User: Here are a target, the Gnk2-homologous domain of the Arabidopsis thaliana putative cysteine-rich receptor-like protein kinase At4g11521, and a 66-residue minibinder.

Target: MEPSQPVSDPAPIGVDLTLFDRIWDELMSRTITTASRTHGSLSFGHKYYAADVASLTTFQTIYTMVQCTPDVSSGDCEFCLKRTVLDYKKCCRGHIGGAFVRPFCFIRWDLYPF

Starting design: MPRGRLRLRADTLENIMEELSKKPPEIRERLLYRFIRMMQRMLEENPGAEYDAKVEDDAIIIRRVR

Structure prediction before any mutation:
Amino acid sequence: MEPSQPVSDPAPIGVDLTLFDRIWDELMSRTITTASRTHGSLSFGHKYYAADVASLTTFQTIYTMVQCTPDVSSGDCEFCLKRTVLDYKKCCRGHIGGAFVRPFCFIRWDLYPF
Amino acid sequence: MPRGRLRLRADTLENIMEELSKKPPEIRERLLYRFIRMMQRMLEENPGAEYDAKVEDDAIIIRRVR
């Protein structure tokens, strides 16, 4: 019978999950740092937003974006996003795409451009 | 292709709403707004994708299943 969240059919991508995790961690770390420092692209940008990419293989790229709500401090933004990455590792390693949505921040990733 | 269709199981949405009803109103409002906006973006960017979702603690987790 299916578990309550059988959404994780696998890293369909044939990539070593250890490699995926390393690339993921580096990508998310720099994206979170950028987002928590971003106040100023008020023309069209949202406060606390960043998006970035990393090559996983010759044919696969991880696309990510992160954002915090504008009503928190830079430090609280960073904490929220970092906590979310830790929660990802507990449930969701190697998923081809998804999002975590929290009250004050969210993370989105996929193997398709967005 | 249909832009506004949510590709979630019907009972998934009911379960999310049930769990959100247990949260303080401000948290519920924030989570629901962000969830709806995130689903709209994800389906606009990849209309053929299918997702599952659940509430875990103070988060809604959305995972691509196809």
């Amino acid at each position: 019978m299916e578990p309550s969240q059988p959404v994780s059919d696998p890293a369909p991508i044939g990539v070593d999950l250890t490699l995926f995790d390393r690339i993921w961690d580096e990508l998310m770390s720099r994206t979170i740092t950028t987002a928590s420092r971003t106040h100023g692209s008020l023309s069209f940008g949202h406060k606390y937003y960043a998006a970035d990419v990393a090559s996983l293989t010759t044919f696969q790229t991880i696309y990510t974006m992160v954002q915090c709500t504008p009503d928190v401090s830079s430090g609280d933004c960073e904490f929220c996003l970092k906590r979310t990455v830790l929660d990802y590792k507990k449930c969701c390693r190697g998923h081809i795409g998804g999002a975590f949505v929290r009250p004050f921040c969210f993370i989105r990733w996929d193997l398709y451009p967005f | 292709m249909p832009r506004g269709r949510l590709r979630l199981r019907a009972d998934t949405l009911e379960n999310i709403m049930e769990e959100l009803s247990k949260k303080p109103p401000e948290i519920r409002e924030r989570l629901l707004y962000r969830f709806i906006r995130m689903m709209q973006r994800m389906l606009e960017e990849n209309p053929g994708a299918e997702y599952d979702a659940k509430v875990e603690d103070d988060a809604i987790i959305i995972r691509r299943v196809r």

How does the binder sit?

Reply: It uses a strand and a helix. In its second strand, Ile60, Ile62 and Arg64 form backbone hydrogen bonds with the target's Val101, Ala99 and Gly97, and Arg64 also makes a salt bridge with target Asp110. Its second helix lays Ile27, Leu31, Arg34, Met38 and Met42 across a largely nonpolar target surface that includes Ala99, Val101, Pro103 and Phe106. On that helix, Arg30 and Glu45 form salt bridges with the target's Asp71 and Arg108. All structures here, and every gain, loss or lack of change in binding, are computed rather than measured.

User: What does D52F do to the binder?

Reply: Predicted binding is essentially unchanged. Position 52 lies in the binder's first strand, and neither aspartate nor phenylalanine keeps a steady contact with the target, so the ring apparently has nothing to bury itself against. The starting design remains the running best.

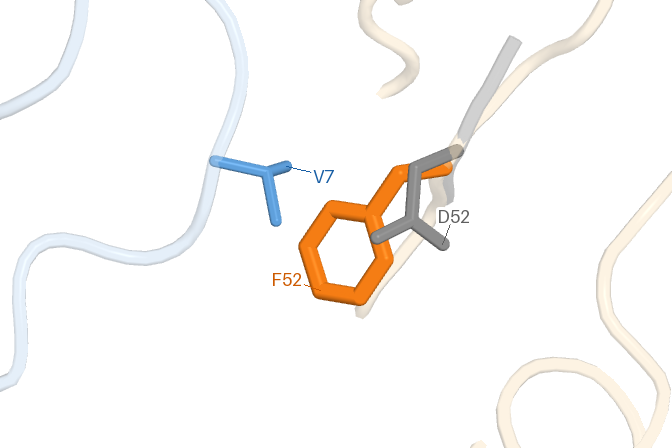
D52F is shown with target Val7, with the old side chain in gray, the new one in orange and the target residue in blue. Throughout, dashed lines are the polar contacts of just the one model drawn; the discussion ignores those that don't recur across predictions.

User: And R41W, in the second helix?

Reply: This mutant is about level by the score and is not kept. Arg41 only grazes the target's Tyr49, Met65 and Phe106, whereas tryptophan rests against Met65, Arg108 and Phe114. However, binder Glu45 loses its salt bridge with target Arg108, so the gain and the loss may cancel.

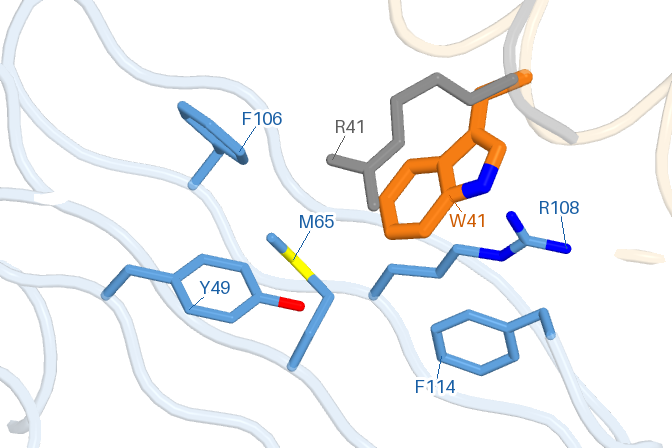
R41W is shown with target Tyr49, Met65, Phe106, Arg108 and Phe114.

User: What happens with A59W?

Reply: Computed binding goes down, so alanine stays. Ala59, in the second strand, touches target Arg102, and tryptophan reaches Asp87 and Phe100 as well. The added contacts do not explain the decline, though a bulky ring may be awkward to accommodate beside charged side chains.

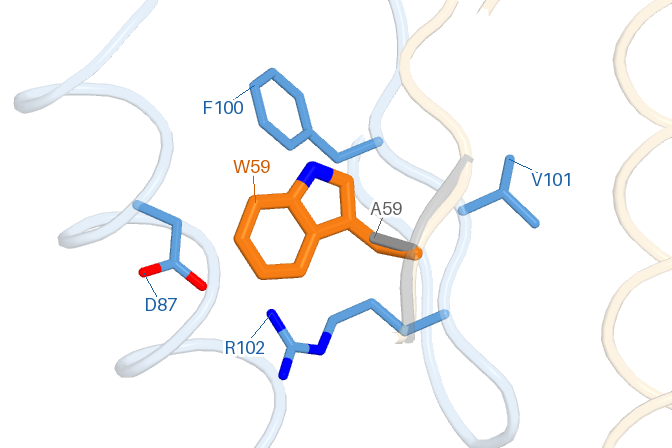
A59W is shown with target Asp87, Phe100, Val101 and Arg102.

User: How does N46L fare?

Reply: Predicted binding is about the same. The loop residue Asn46 only brushes target Tyr112, while leucine settles against it, and binder Arg34 gains a hydrogen bond to the backbone of target Pro103. These additions bring no clear benefit, and the substitution is left behind.

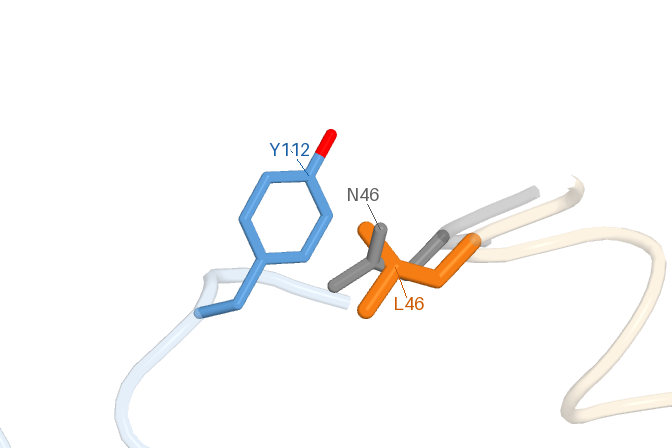
N46L is shown with target Tyr112.

User: What about R64Y, in the second strand?

Reply: It is inferior by the score and is dropped. Tyrosine preserves the backbone hydrogen bond and contact with target Gly97, but loses arginine's salt bridge with Asp110 and its contact with Tyr112. A neutral ring probably cannot replace a flexible, positive side chain next to that aspartate.

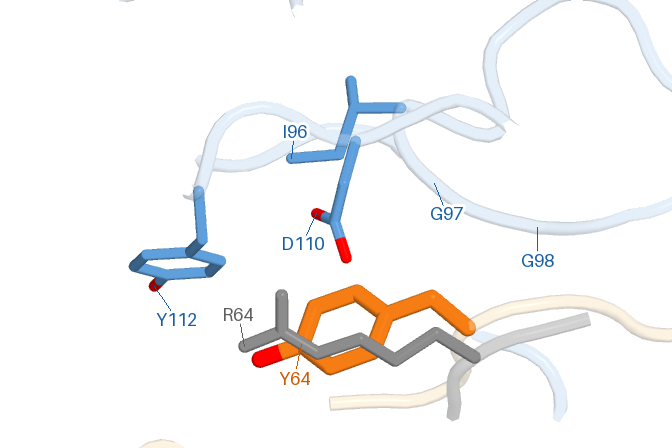
R64Y is shown with target Ile96, Gly97, Gly98, Asp110 and Tyr112.

User: And R64W at the same position?

Reply: Predicted binding is reduced. Of arginine's interactions, tryptophan retains only the backbone hydrogen bond with target Gly97. Binder Ile60 and Ile61 gain contacts with target Val101 and Cys92, but these do not make up the difference. Both aromatic substitutions give up the salt bridge with target Asp110, which suggests that it matters. The starting design is still the running best.

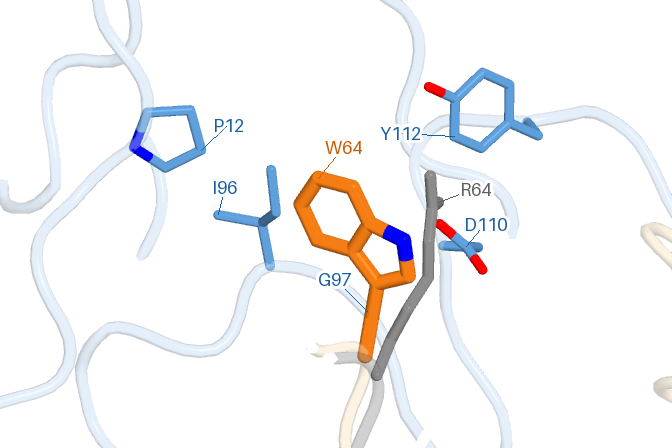
R64W is shown with target Pro12, Ile96, Gly97, Asp110 and Tyr112.

User: What does R63L do, one residue along?

Reply: Computed binding goes up. Arg63 lies against the target's Cys92 and His95, and leucine keeps both while also reaching Trp109. A compact hydrophobic side chain probably suits this patch of sulfur and aromatic rings better than a charged one, which is costly to shield from water. This mutant becomes the running best, with Leu63 carried forward.

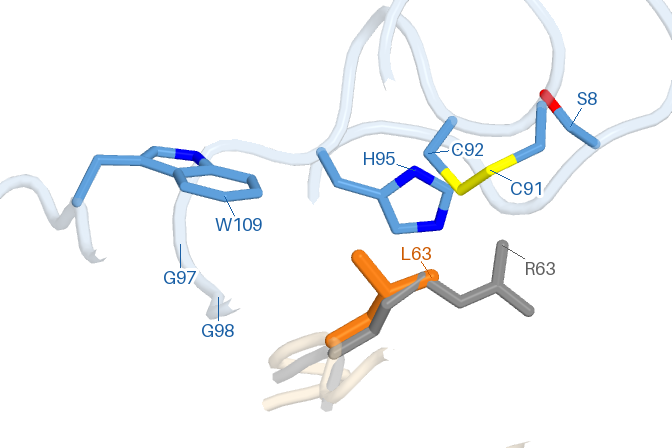
R63L is shown with target residues including Cys91, Cys92, His95 and Trp109.

User: How about R9K?

Reply: Predicted binding is effectively unchanged, and Arg9 stays. The substitution preserves the positive charge in a binder loop where neither side chain has a lasting contact with the target, so there seems to be little for it to alter.

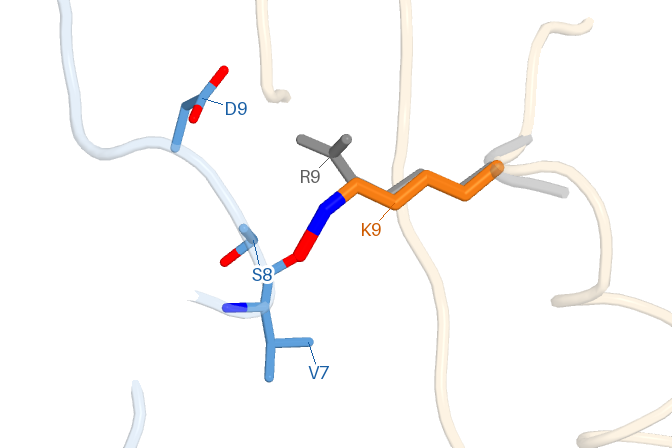
R9K is shown with target Val7, Ser8 and Asp9.

User: What comes of R41M?

Reply: Computed binding holds about steady. In the running best, Arg41 leans on target Met65, and methionine does the same, so this contact does not seem to need a charge. A hydrogen bond also appears between binder Tyr51 and target Tyr112, without evident benefit. Arginine is retained.

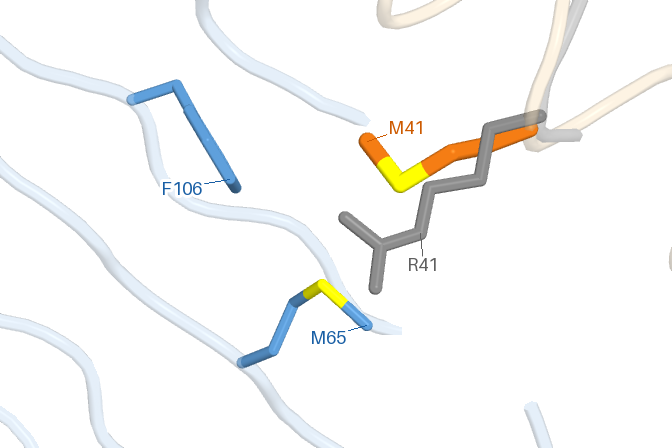
R41M is shown with target Met65 and Phe106.

User: And E45M, a turn further along the helix?

Reply: The mutant roughly ties with the running best by the score and is set aside. Methionine keeps glutamate's contact with target Phe114 but cannot form the salt bridge with Arg108. Binder Arg30 also loses its hydrogen bond to the backbone of target Pro103. These polar interactions may be worth little overall, as is common where water competes for them.

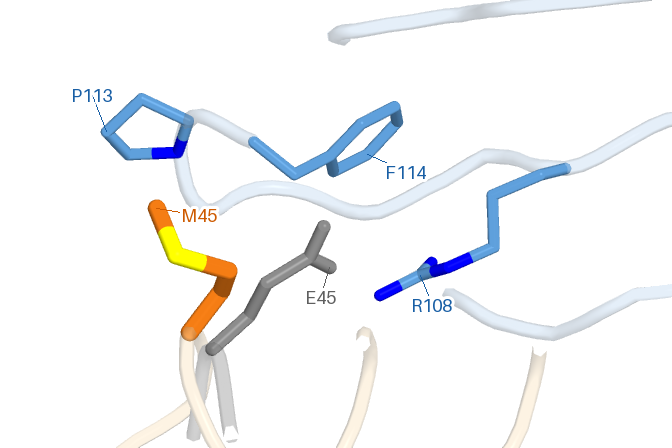
E45M is shown with target Arg108, Pro113 and Phe114.

User: What is the effect of V65I?

Reply: Predicted binding hardly moves, so valine stays. This loop residue touches target Val7 in the starting design, but has no stable partner in the running best. Isoleucine adds a carbon and finds none either.

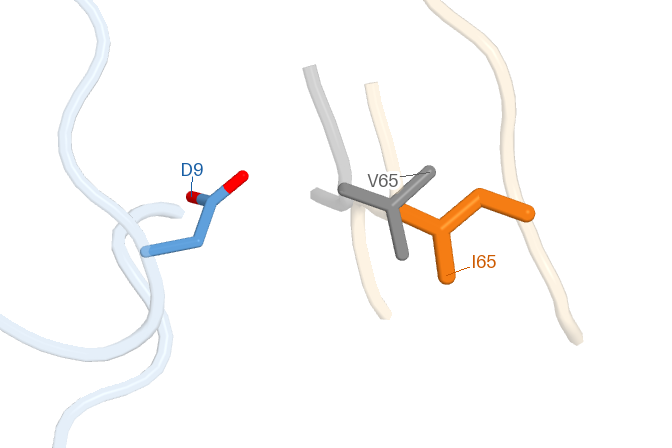
V65I is shown with target Asp9.

User: How does D58Q compare?

Reply: It is comparable by the score. Asp58, in the loop before the second strand, sits against target Pro103, while glutamine only skims Val101, Arg102 and Pro103. Neither the negative charge nor the closer contact appears important. The running best keeps Asp58.

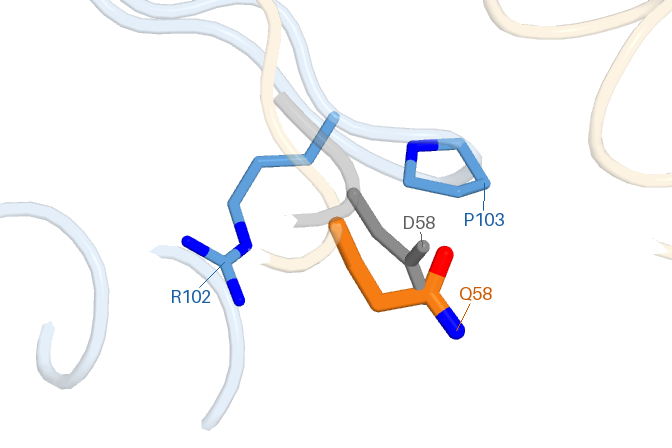
D58Q is shown with target Arg102 and Pro103.

User: What about M42L, in the second helix?

Reply: Computed binding stays about where it is. Methionine touches the target's Gly98, Ala99 and Arg108, whereas the shorter, branched leucine reaches only Arg108. Binder Glu45 also loses contact with target Phe114. The interface seems to tolerate this thinner packing, but the substitution is not adopted.

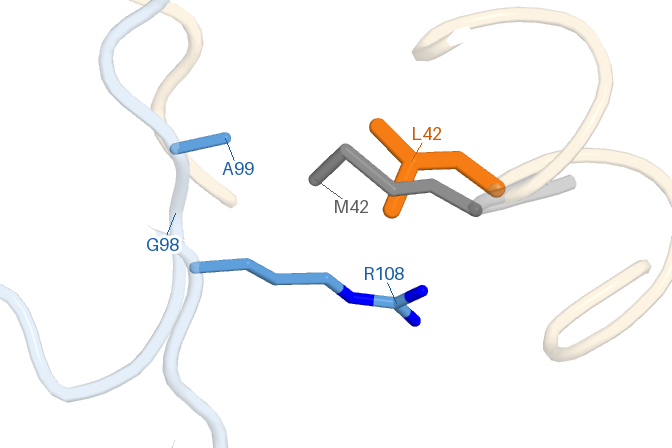
M42L is shown with target Gly98, Ala99 and Arg108.

User: And R30L, earlier in that helix?

Reply: Predicted binding is much the same, and Arg30 remains. Leucine gives up the salt bridge with target Asp71 and the hydrogen bond to the Pro103 backbone, but still lies against Pro103 and Phe104. Nonpolar contact may be the main contribution here, or leucine's greater hydrophobicity may offset the lost bonds.

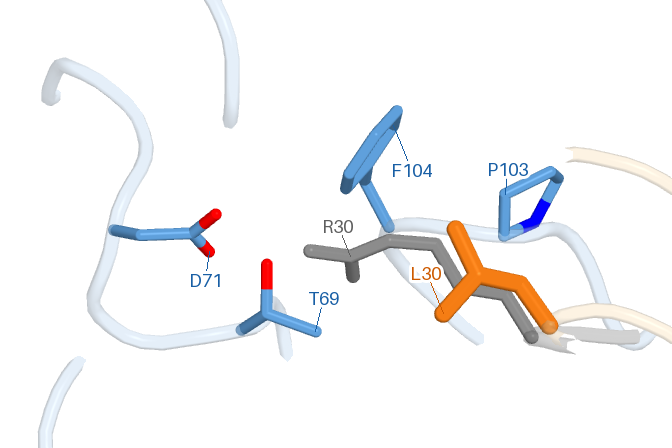
R30L is shown with target Thr69, Asp71, Pro103 and Phe104.

User: What does I27Y do?

Reply: Computed binding goes down, so isoleucine is kept. Both side chains meet target Pro103 from the second helix, and the mutant even adds a contact between binder Arg64 and target Ile96. The contacts leave the decline unexplained, although the larger, more polar tyrosine may fit less comfortably against this target loop.

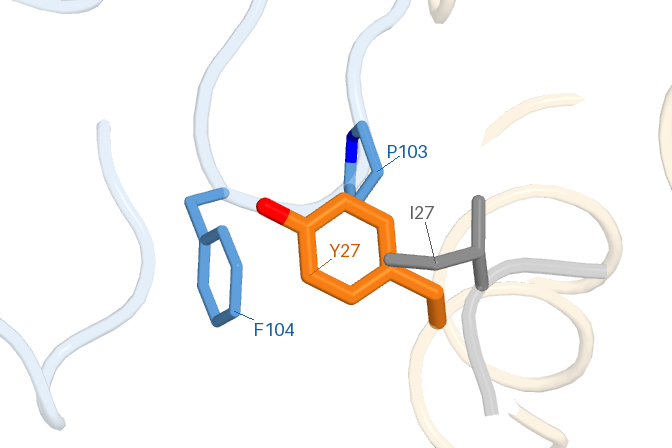
I27Y is shown with target Pro103 and Phe104.

User: How does M38T turn out?

Reply: It is about even by the score. From the second helix, Met38 spans the target's Ala99, Val101, Phe106 and Arg108, while the small threonine touches only Phe106. Binder Met42 also loses target Gly98 and Ala99. Meanwhile, binder Arg34 gains a hydrogen bond to target Gln67 and a contact with Phe106, which may compensate. Met38 stays in the running best.

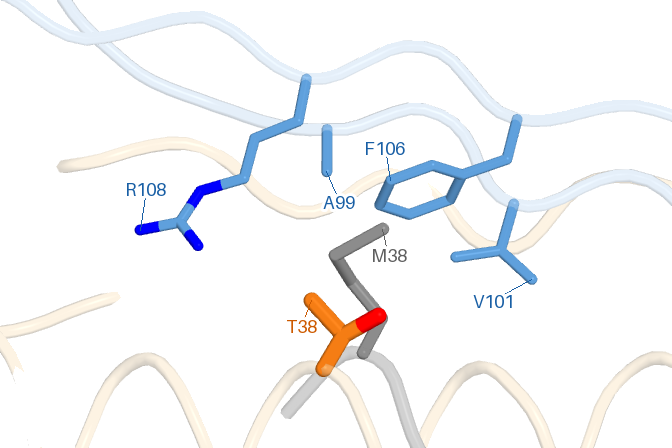
M38T is shown with target Ala99, Val101, Phe106 and Arg108.

User: What happens with R34Q?

Reply: Predicted binding is improved. In the running best, Arg34 on the second helix touches target Val101 and hydrogen-bonds to the backbone of Pro103. Glutamine keeps the Val101 contact and bonds to the backbone of Arg102 instead, while binder Ile60 gains packing against target Val101. The shorter, neutral amide may fit this stretch of backbone better and let the neighboring strand settle closer. The substitution is kept.

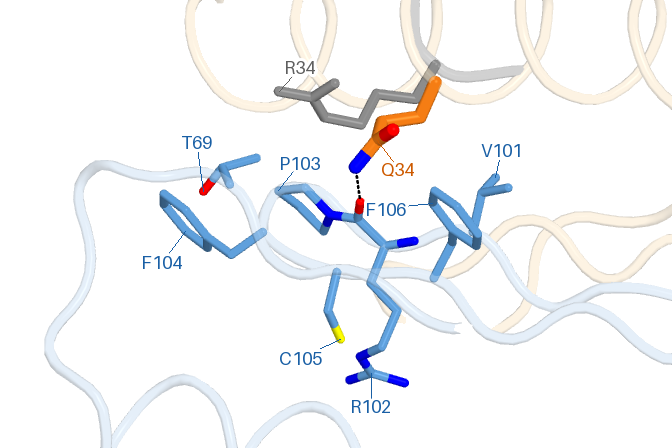
R34Q is shown with target residues including Val101, Arg102, Pro103 and Phe106.

User: Which design is best overall?

Reply: The one carrying R63L and R34Q, which is superior to the starting design by the score and has a confidently predicted interface.

Final design: MPRGRLRLRADTLENIMEELSKKPPEIRERLLYQFIRMMQRMLEENPGAEYDAKVEDDAIIILRVR

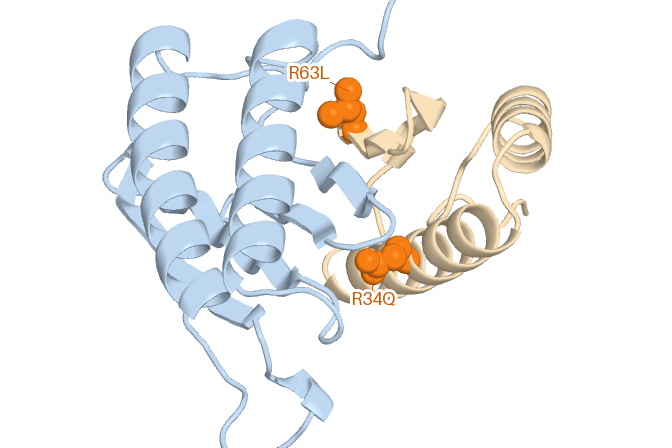
The whole final complex is shown with the target in pale blue, the binder in pale orange and the binder's Gln34 and Leu63 side chains as orange spheres.

User: So what does this target want from a binder?

Reply: The predictions favor a strand that pairs with the target's Gly97, Ala99 and Val101 through binder positions 64, 62 and 60, alongside a helix covering the nonpolar surface around target Val101, Pro103 and Phe106. On the strand, they favor hydrophobic leucine at 63, facing target Cys92, His95 and Trp109, and positive arginine at 64, facing Asp110. On the helix, they favor aliphatic isoleucine at 27 and neutral glutamine at 34, where it can hydrogen-bond to the target's backbone.

Binder positions 30, 38, 41, 42 and 45 also meet the target, but tolerate the individual substitutions tried, even those that remove the salt bridges at 30 and 45. The predictions argue against tyrosine at 27, tryptophan at 59 and either ring at 64, and extra contacts alone are no assurance of better computed binding.